The target was an anti-sigma factor antagonist from Thermomonosporaceae: MTQMAASLEEAPQGRLRIHTEYAASCAVLHVHGEIDVLTADVLRERAASAAAPLARPRLVLDLDGVSFCDSSGLNALITVWKAARSRRGDMVVARPPEVCRRILARTGLDQHIGVSPTVAHALRRIASR

The starting binder was a 123-residue nanobody: EVQLLESGGGEVQPGGSLRLSCAASGFTFSSYNMSWYRQAPGKQREWVSVIFRVGFALYAESVKGRFTISRDNAKNTLYLQMSSLRAEDTAVYYCAKMARDAIDFNPGSVDYWGQGTLVTVKP

Residues are numbered sequentially along each chain, not by an antibody scheme. All structures and binding effects here were computed, and none is an experimental measurement.

The site was largely helical. The binder's CDR2 lay against target L74, N75, I78, W81, T107, L109 and H112, while N33 in CDR1 hydrogen-bonded to target N75. CDR3 bonded through its backbone to target S71 and S72 and rested its side chains on target D70, I103, R106 and T107. Each mutant was compared with its parent, the best design up to that point.

## Mutant 1: F56→V

According to the structural model, F56→V in CDR2 greatly decreased binding. The phenylalanine had lain against target I78, W81, L109 and H112, whereas the mutant could not be placed reliably. Valine was probably too short to span this largely hydrophobic patch, and the edit was dropped.

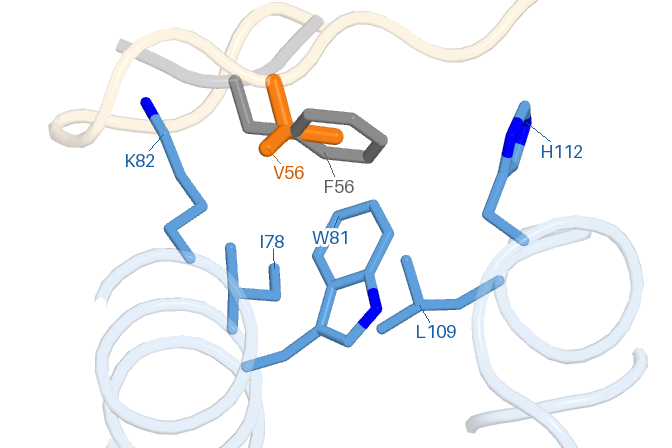
F56→V near target I78, W81, L109 and H112, with the old side chain gray, the new one orange and target residues blue. Only one of the repeated predictions is pictured each time, with dashes for its possible hydrogen bonds; the text goes by what most predictions agree on, which may be fewer bonds.

## Mutant 2: N33→S and V54→I

The N33→S, V54→I mutant was classed as strongly lowering predicted affinity and was discarded. Binder N33 had hydrogen-bonded to target N75, while binder V54 touched target I78 and bonded through its backbone to target K82. With no dependable pose, a lost bond could not be distinguished from crowding by isoleucine.

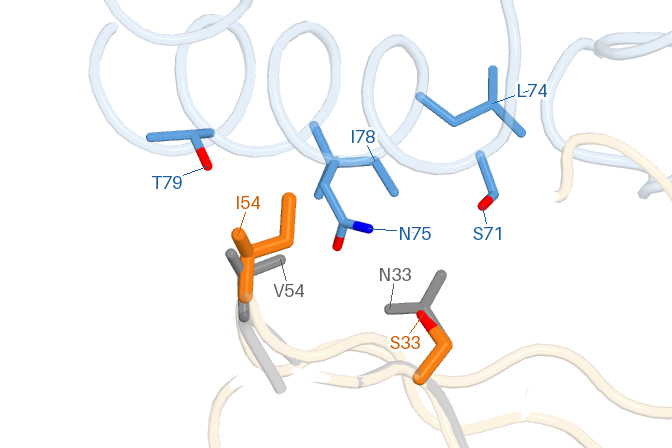
N33→S and V54→I laid onto the parent's pose, near target N75, I78 and T79.

## Mutant 3: F105→W

Predicted binding after F105→W in CDR3 was much stronger. Tryptophan kept the packing against target T107 and added a hydrogen bond to its backbone, which a phenyl ring cannot donate. Binder L58 also shifted from target T107 to H112, and binder R53 no longer sat near the like-charged target R44. The broader indole may therefore have seated the whole interface better. This mutant became the parent.

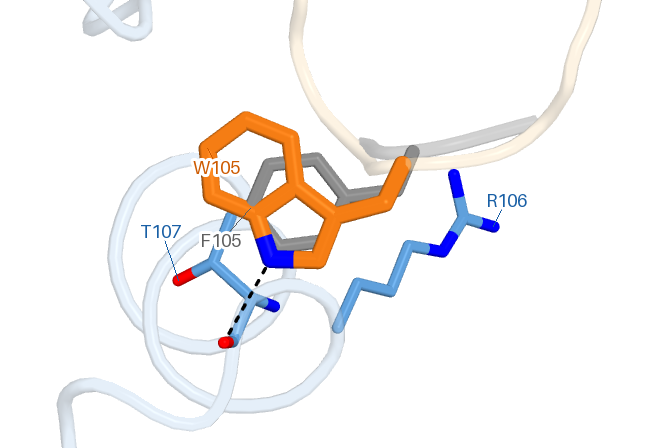
F105→W beside target R106 and T107.

## Mutant 4: I103→W

Modelled engagement of the target waned sharply with binder I103→W. This CDR3 isoleucine had rested on D70 and I103 of the target. No trustworthy pose emerged for the mutant, perhaps because the indole lacked room, and isoleucine stayed.

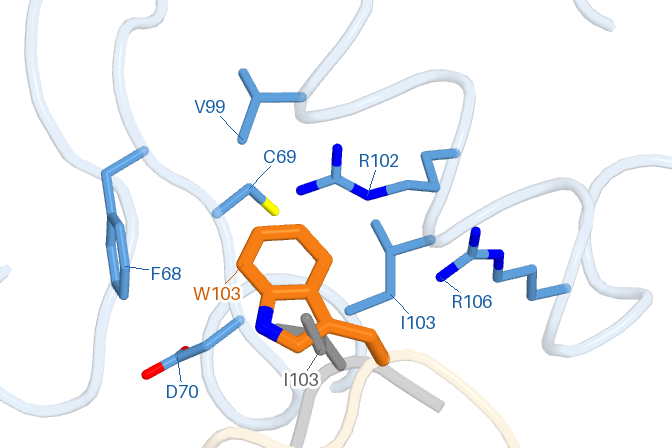
Binder I103→W near target F68, D70, I103 and R106.

## Mutant 5: W105→Y

Relative to the parent, W105→Y was predicted to disfavor complex formation strongly. Tyrosine preserved both the packing on target T107 and the bond to its backbone, so those contacts alone did not explain tryptophan's advantage. Elsewhere, binder R100 lost its backbone-to-backbone bond with target S72, and binder D101 left target D70. Tryptophan, which may have helped position the loop, was retained.

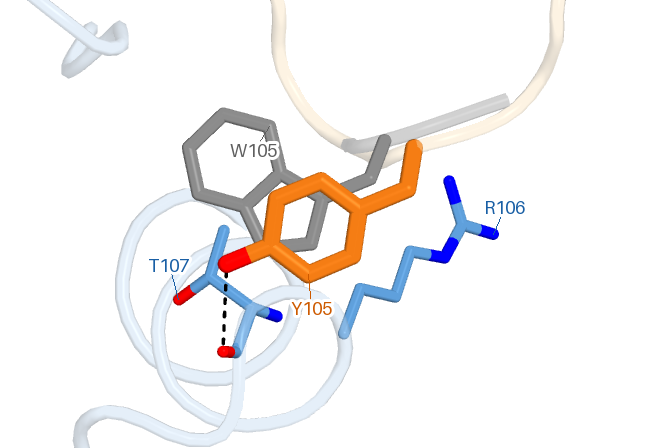
W105→Y beside target R106 and T107.

## Mutant 6: G55→D

The calculation placed G55→D in CDR2 above the parent. Glycine had made no steady contact, whereas the aspartate's backbone hydrogen-bonded to target K82. A less flexible residue may have steadied the loop, and a negative charge near lysine may also have helped, although no salt bridge appeared. The edit was carried forward.

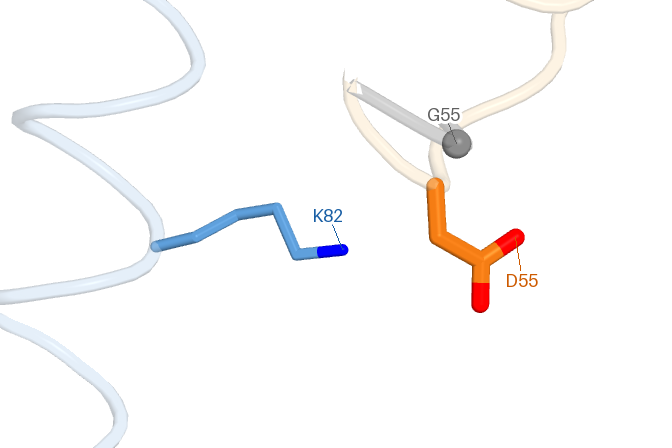
G55→D beside target K82.

## Mutant 7: R53→S and A99→T

In the structural model, R53→S and A99→T together increased binding. Binder R53 had leaned on target N75 and bonded to it through the backbone; serine bonded to it with its small polar side chain. In CDR3, T99 kept alanine's backbone bond to target S71. Binder V54 also regained a backbone bond to target K82, seen in the starting design. Neither edit could be credited alone, and both entered the parent.

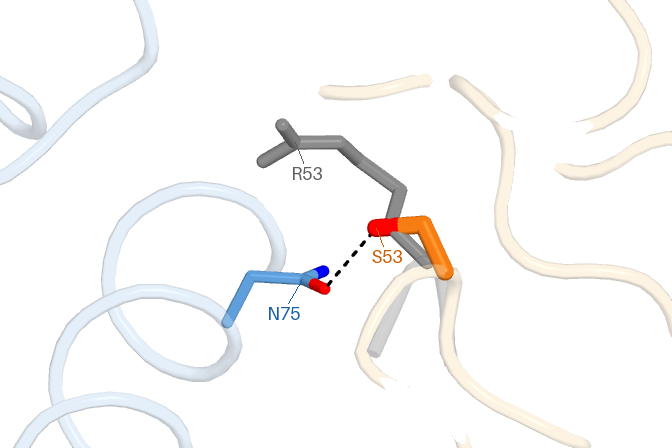
R53→S beside target N75.

## Mutant 8: F56→W and W105→S

The F56→W, W105→S mutant was marked by a large fall in predicted affinity and was set aside. It enlarged the ring facing target I78, W81, L109 and H112 while removing the indole from target T107. Its placement was uncertain, and either edit could have been responsible.

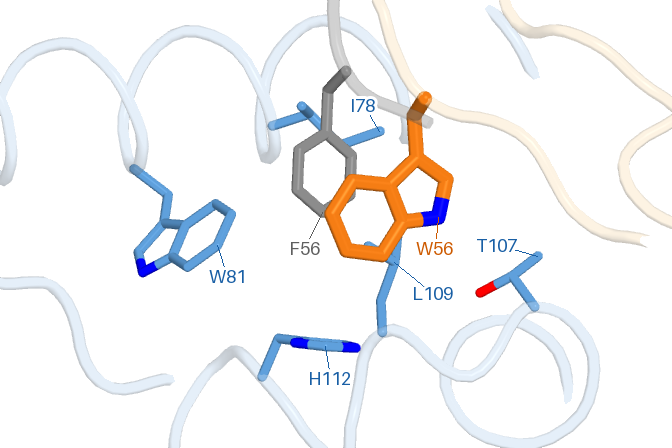
F56→W near target I78, W81, L109 and H112.

## Mutant 9: F56→V

Computed binding after F56→V, now made in the updated parent, was again much weaker. This time the contacts could be traced: valine reached target I78 but not W81, L109 or H112, supporting the inference that it was too small. Binder F52 also lost its contact with target N75, and binder D55 its bond to target K82. Phenylalanine stayed.

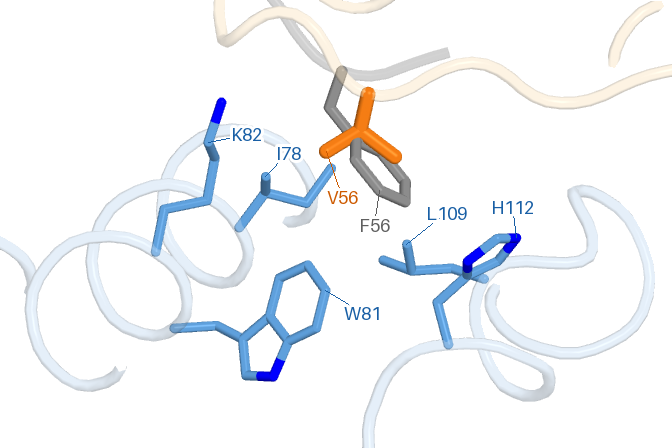
F56→V near target I78, W81, K82, L109 and H112.

## Mutant 10: F52→W and S53→G

Predicted engagement fell steeply with F52→W and S53→G in CDR2. Binder F52 had nestled against target L74, N75 and I78, and the adjacent serine had bonded to that asparagine. No convincing pose remained to show whether added bulk, the missing hydroxyl or a looser backbone mattered. Neither edit was kept.

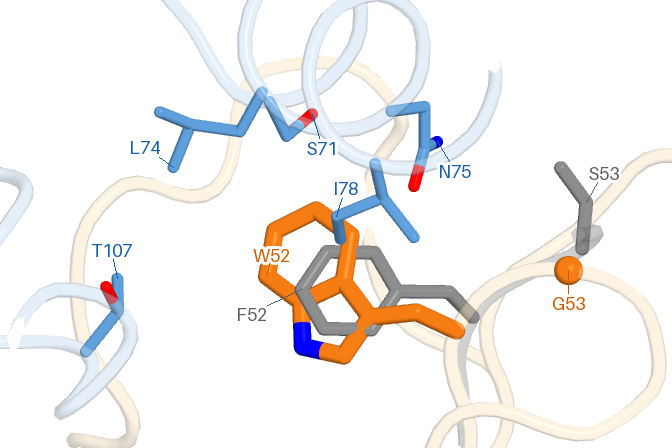
F52→W and S53→G near target L74, N75 and I78.

## Mutant 11: V54→S and W105→Q

Compared with the parent, V54→S with W105→Q seemed to disfavor the modelled complex greatly. Valine had touched target I78 and T79, and tryptophan had covered target T107. Both replacements gave up hydrophobic surface, a plausible cost, but the mutant had no reliable pose and their effects could not be separated. The parent stood.

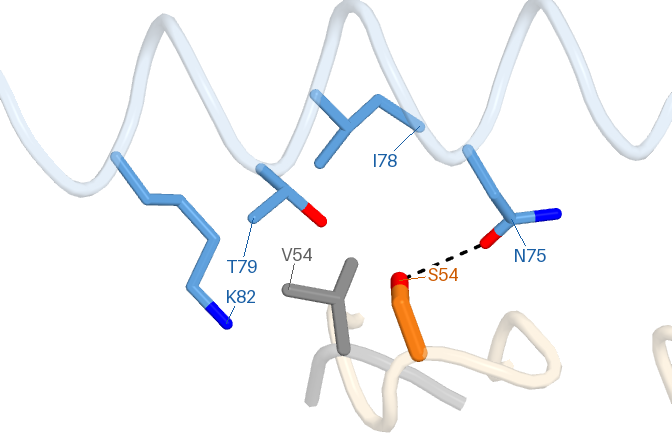
V54→S near target I78, T79 and K82.

## Mutant 12: L58→H and W105→S

The prediction put L58→H with W105→S far below the parent, and both were dropped. Leucine in CDR2 had contacted target G108 and H112; the new contacts could not be established. Every mutant that removed binder W105 had fared badly, so histidine's own effect remained unknown.

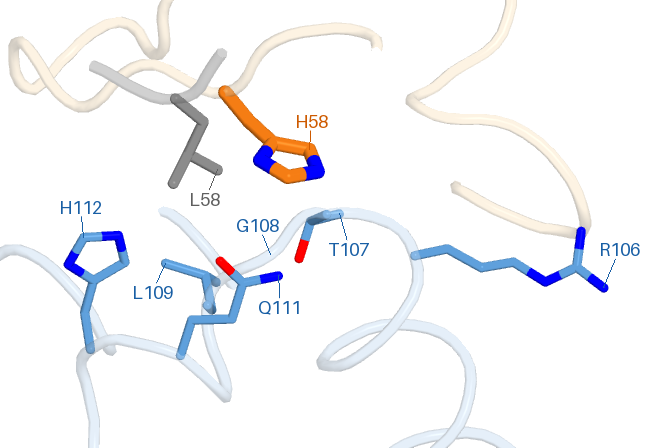
L58→H near target T107, G108 and H112.

## Mutant 13: L58→Y

According to the model, L58→Y decreased binding. Tyrosine lay against target T107 and G108 instead of G108 and H112. Binder W105 lost its bond to the target T107 backbone, and binder V54 lost touch with target T79. The ring probably fitted less well and disturbed neighboring contacts, so leucine was kept.

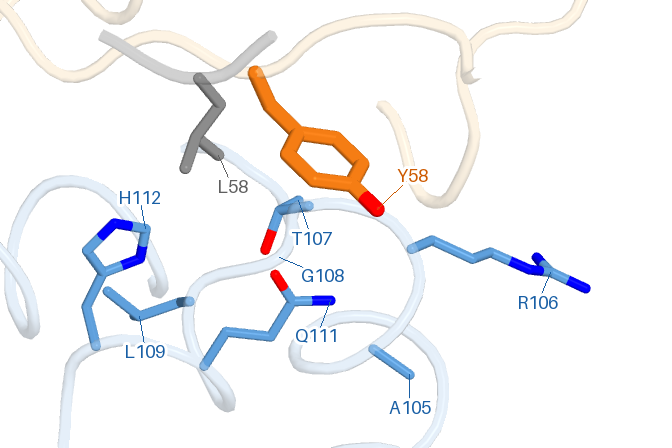
L58→Y near target T107, G108 and H112.

## Mutant 14: D101→G

D101→G in CDR3 was classed as roughly preserving predicted affinity. Aspartate had rested against target D70, whereas glycine only grazed target D70 and S71, and binder I103 lost contact with target I103. Relief of repulsion between the aspartates may have offset the lost packing. The parent was unchanged.

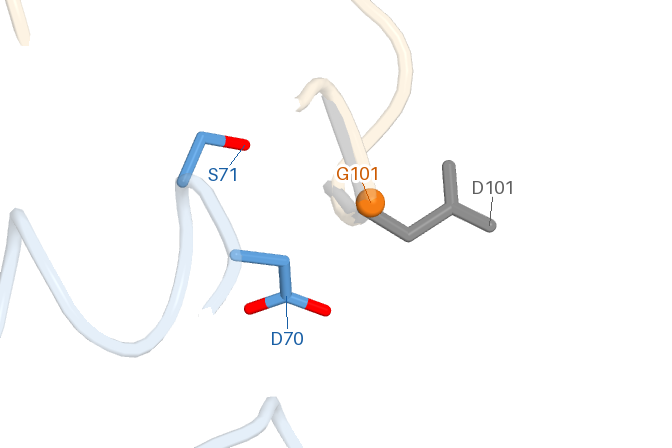
D101→G beside target D70 and S71.

## Mutant 15: L58→S

Expected binding after L58→S was weaker. Serine hydrogen-bonded to the target T107 backbone but gave up leucine's packing on target G108 and H112. Binder V54 lost its contacts with target T79 and K82, and binder I103 moved from target I103 to F68. The new bond apparently did not repay these losses, and the edit was dropped.

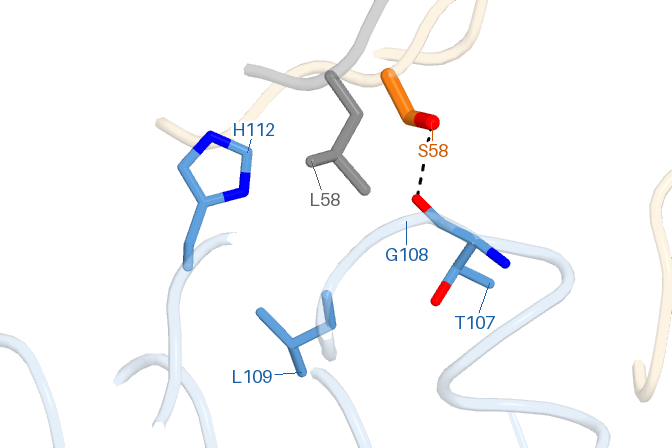
L58→S near target T107, G108 and H112.

## The final design and the target's preferences

The best design combined R53→S, G55→D, A99→T and F105→W: EVQLLESGGGEVQPGGSLRLSCAASGFTFSSYNMSWYRQAPGKQREWVSVIFSVDFALYAESVKGRFTISRDNAKNTLYLQMSSLRAEDTAVYYCAKMTRDAIDWNPGSVDYWGQGTLVTVKP

It ranked far above the start in predicted binding, with a confidently modelled interface.

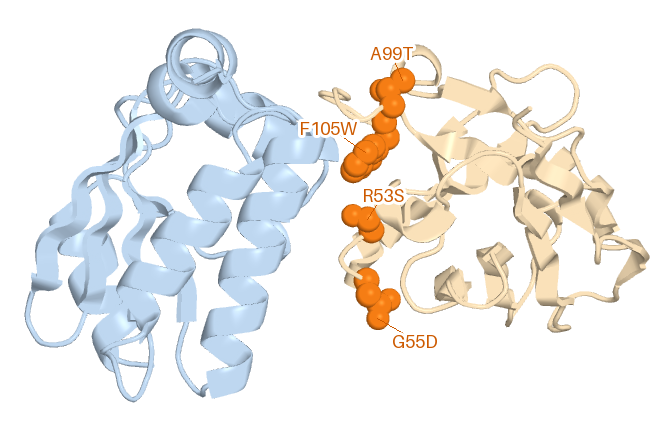
The final complex, with the target pale blue, the binder pale orange and side chains differing from the start as orange spheres.

The predictions favored aromatic anchors on the binder: phenylalanine at 56 across target I78, W81, L109 and H112, and tryptophan at 105 against target T107. They preferred medium-sized aliphatic side chains at binder 58, facing target G108 and H112, and at binder 103, facing target D70 and I103. Binder F52 and V54 added packing around target I78, although neither was edited alone.

Among polar residues, the predictions favored binder D55 near target K82, and the pair S53 and T99 near target N75 and S71. Binder N33 still bonded to target N75, and the CDR3 backbone to target S71 and S72, while the side chain at binder 101 appeared dispensable.

The models argued against shrinking binder F56 to valine, enlarging binder I103 to tryptophan, exchanging binder L58 for tyrosine or serine, and replacing binder W105, even with a ring that made the same hydrogen bond.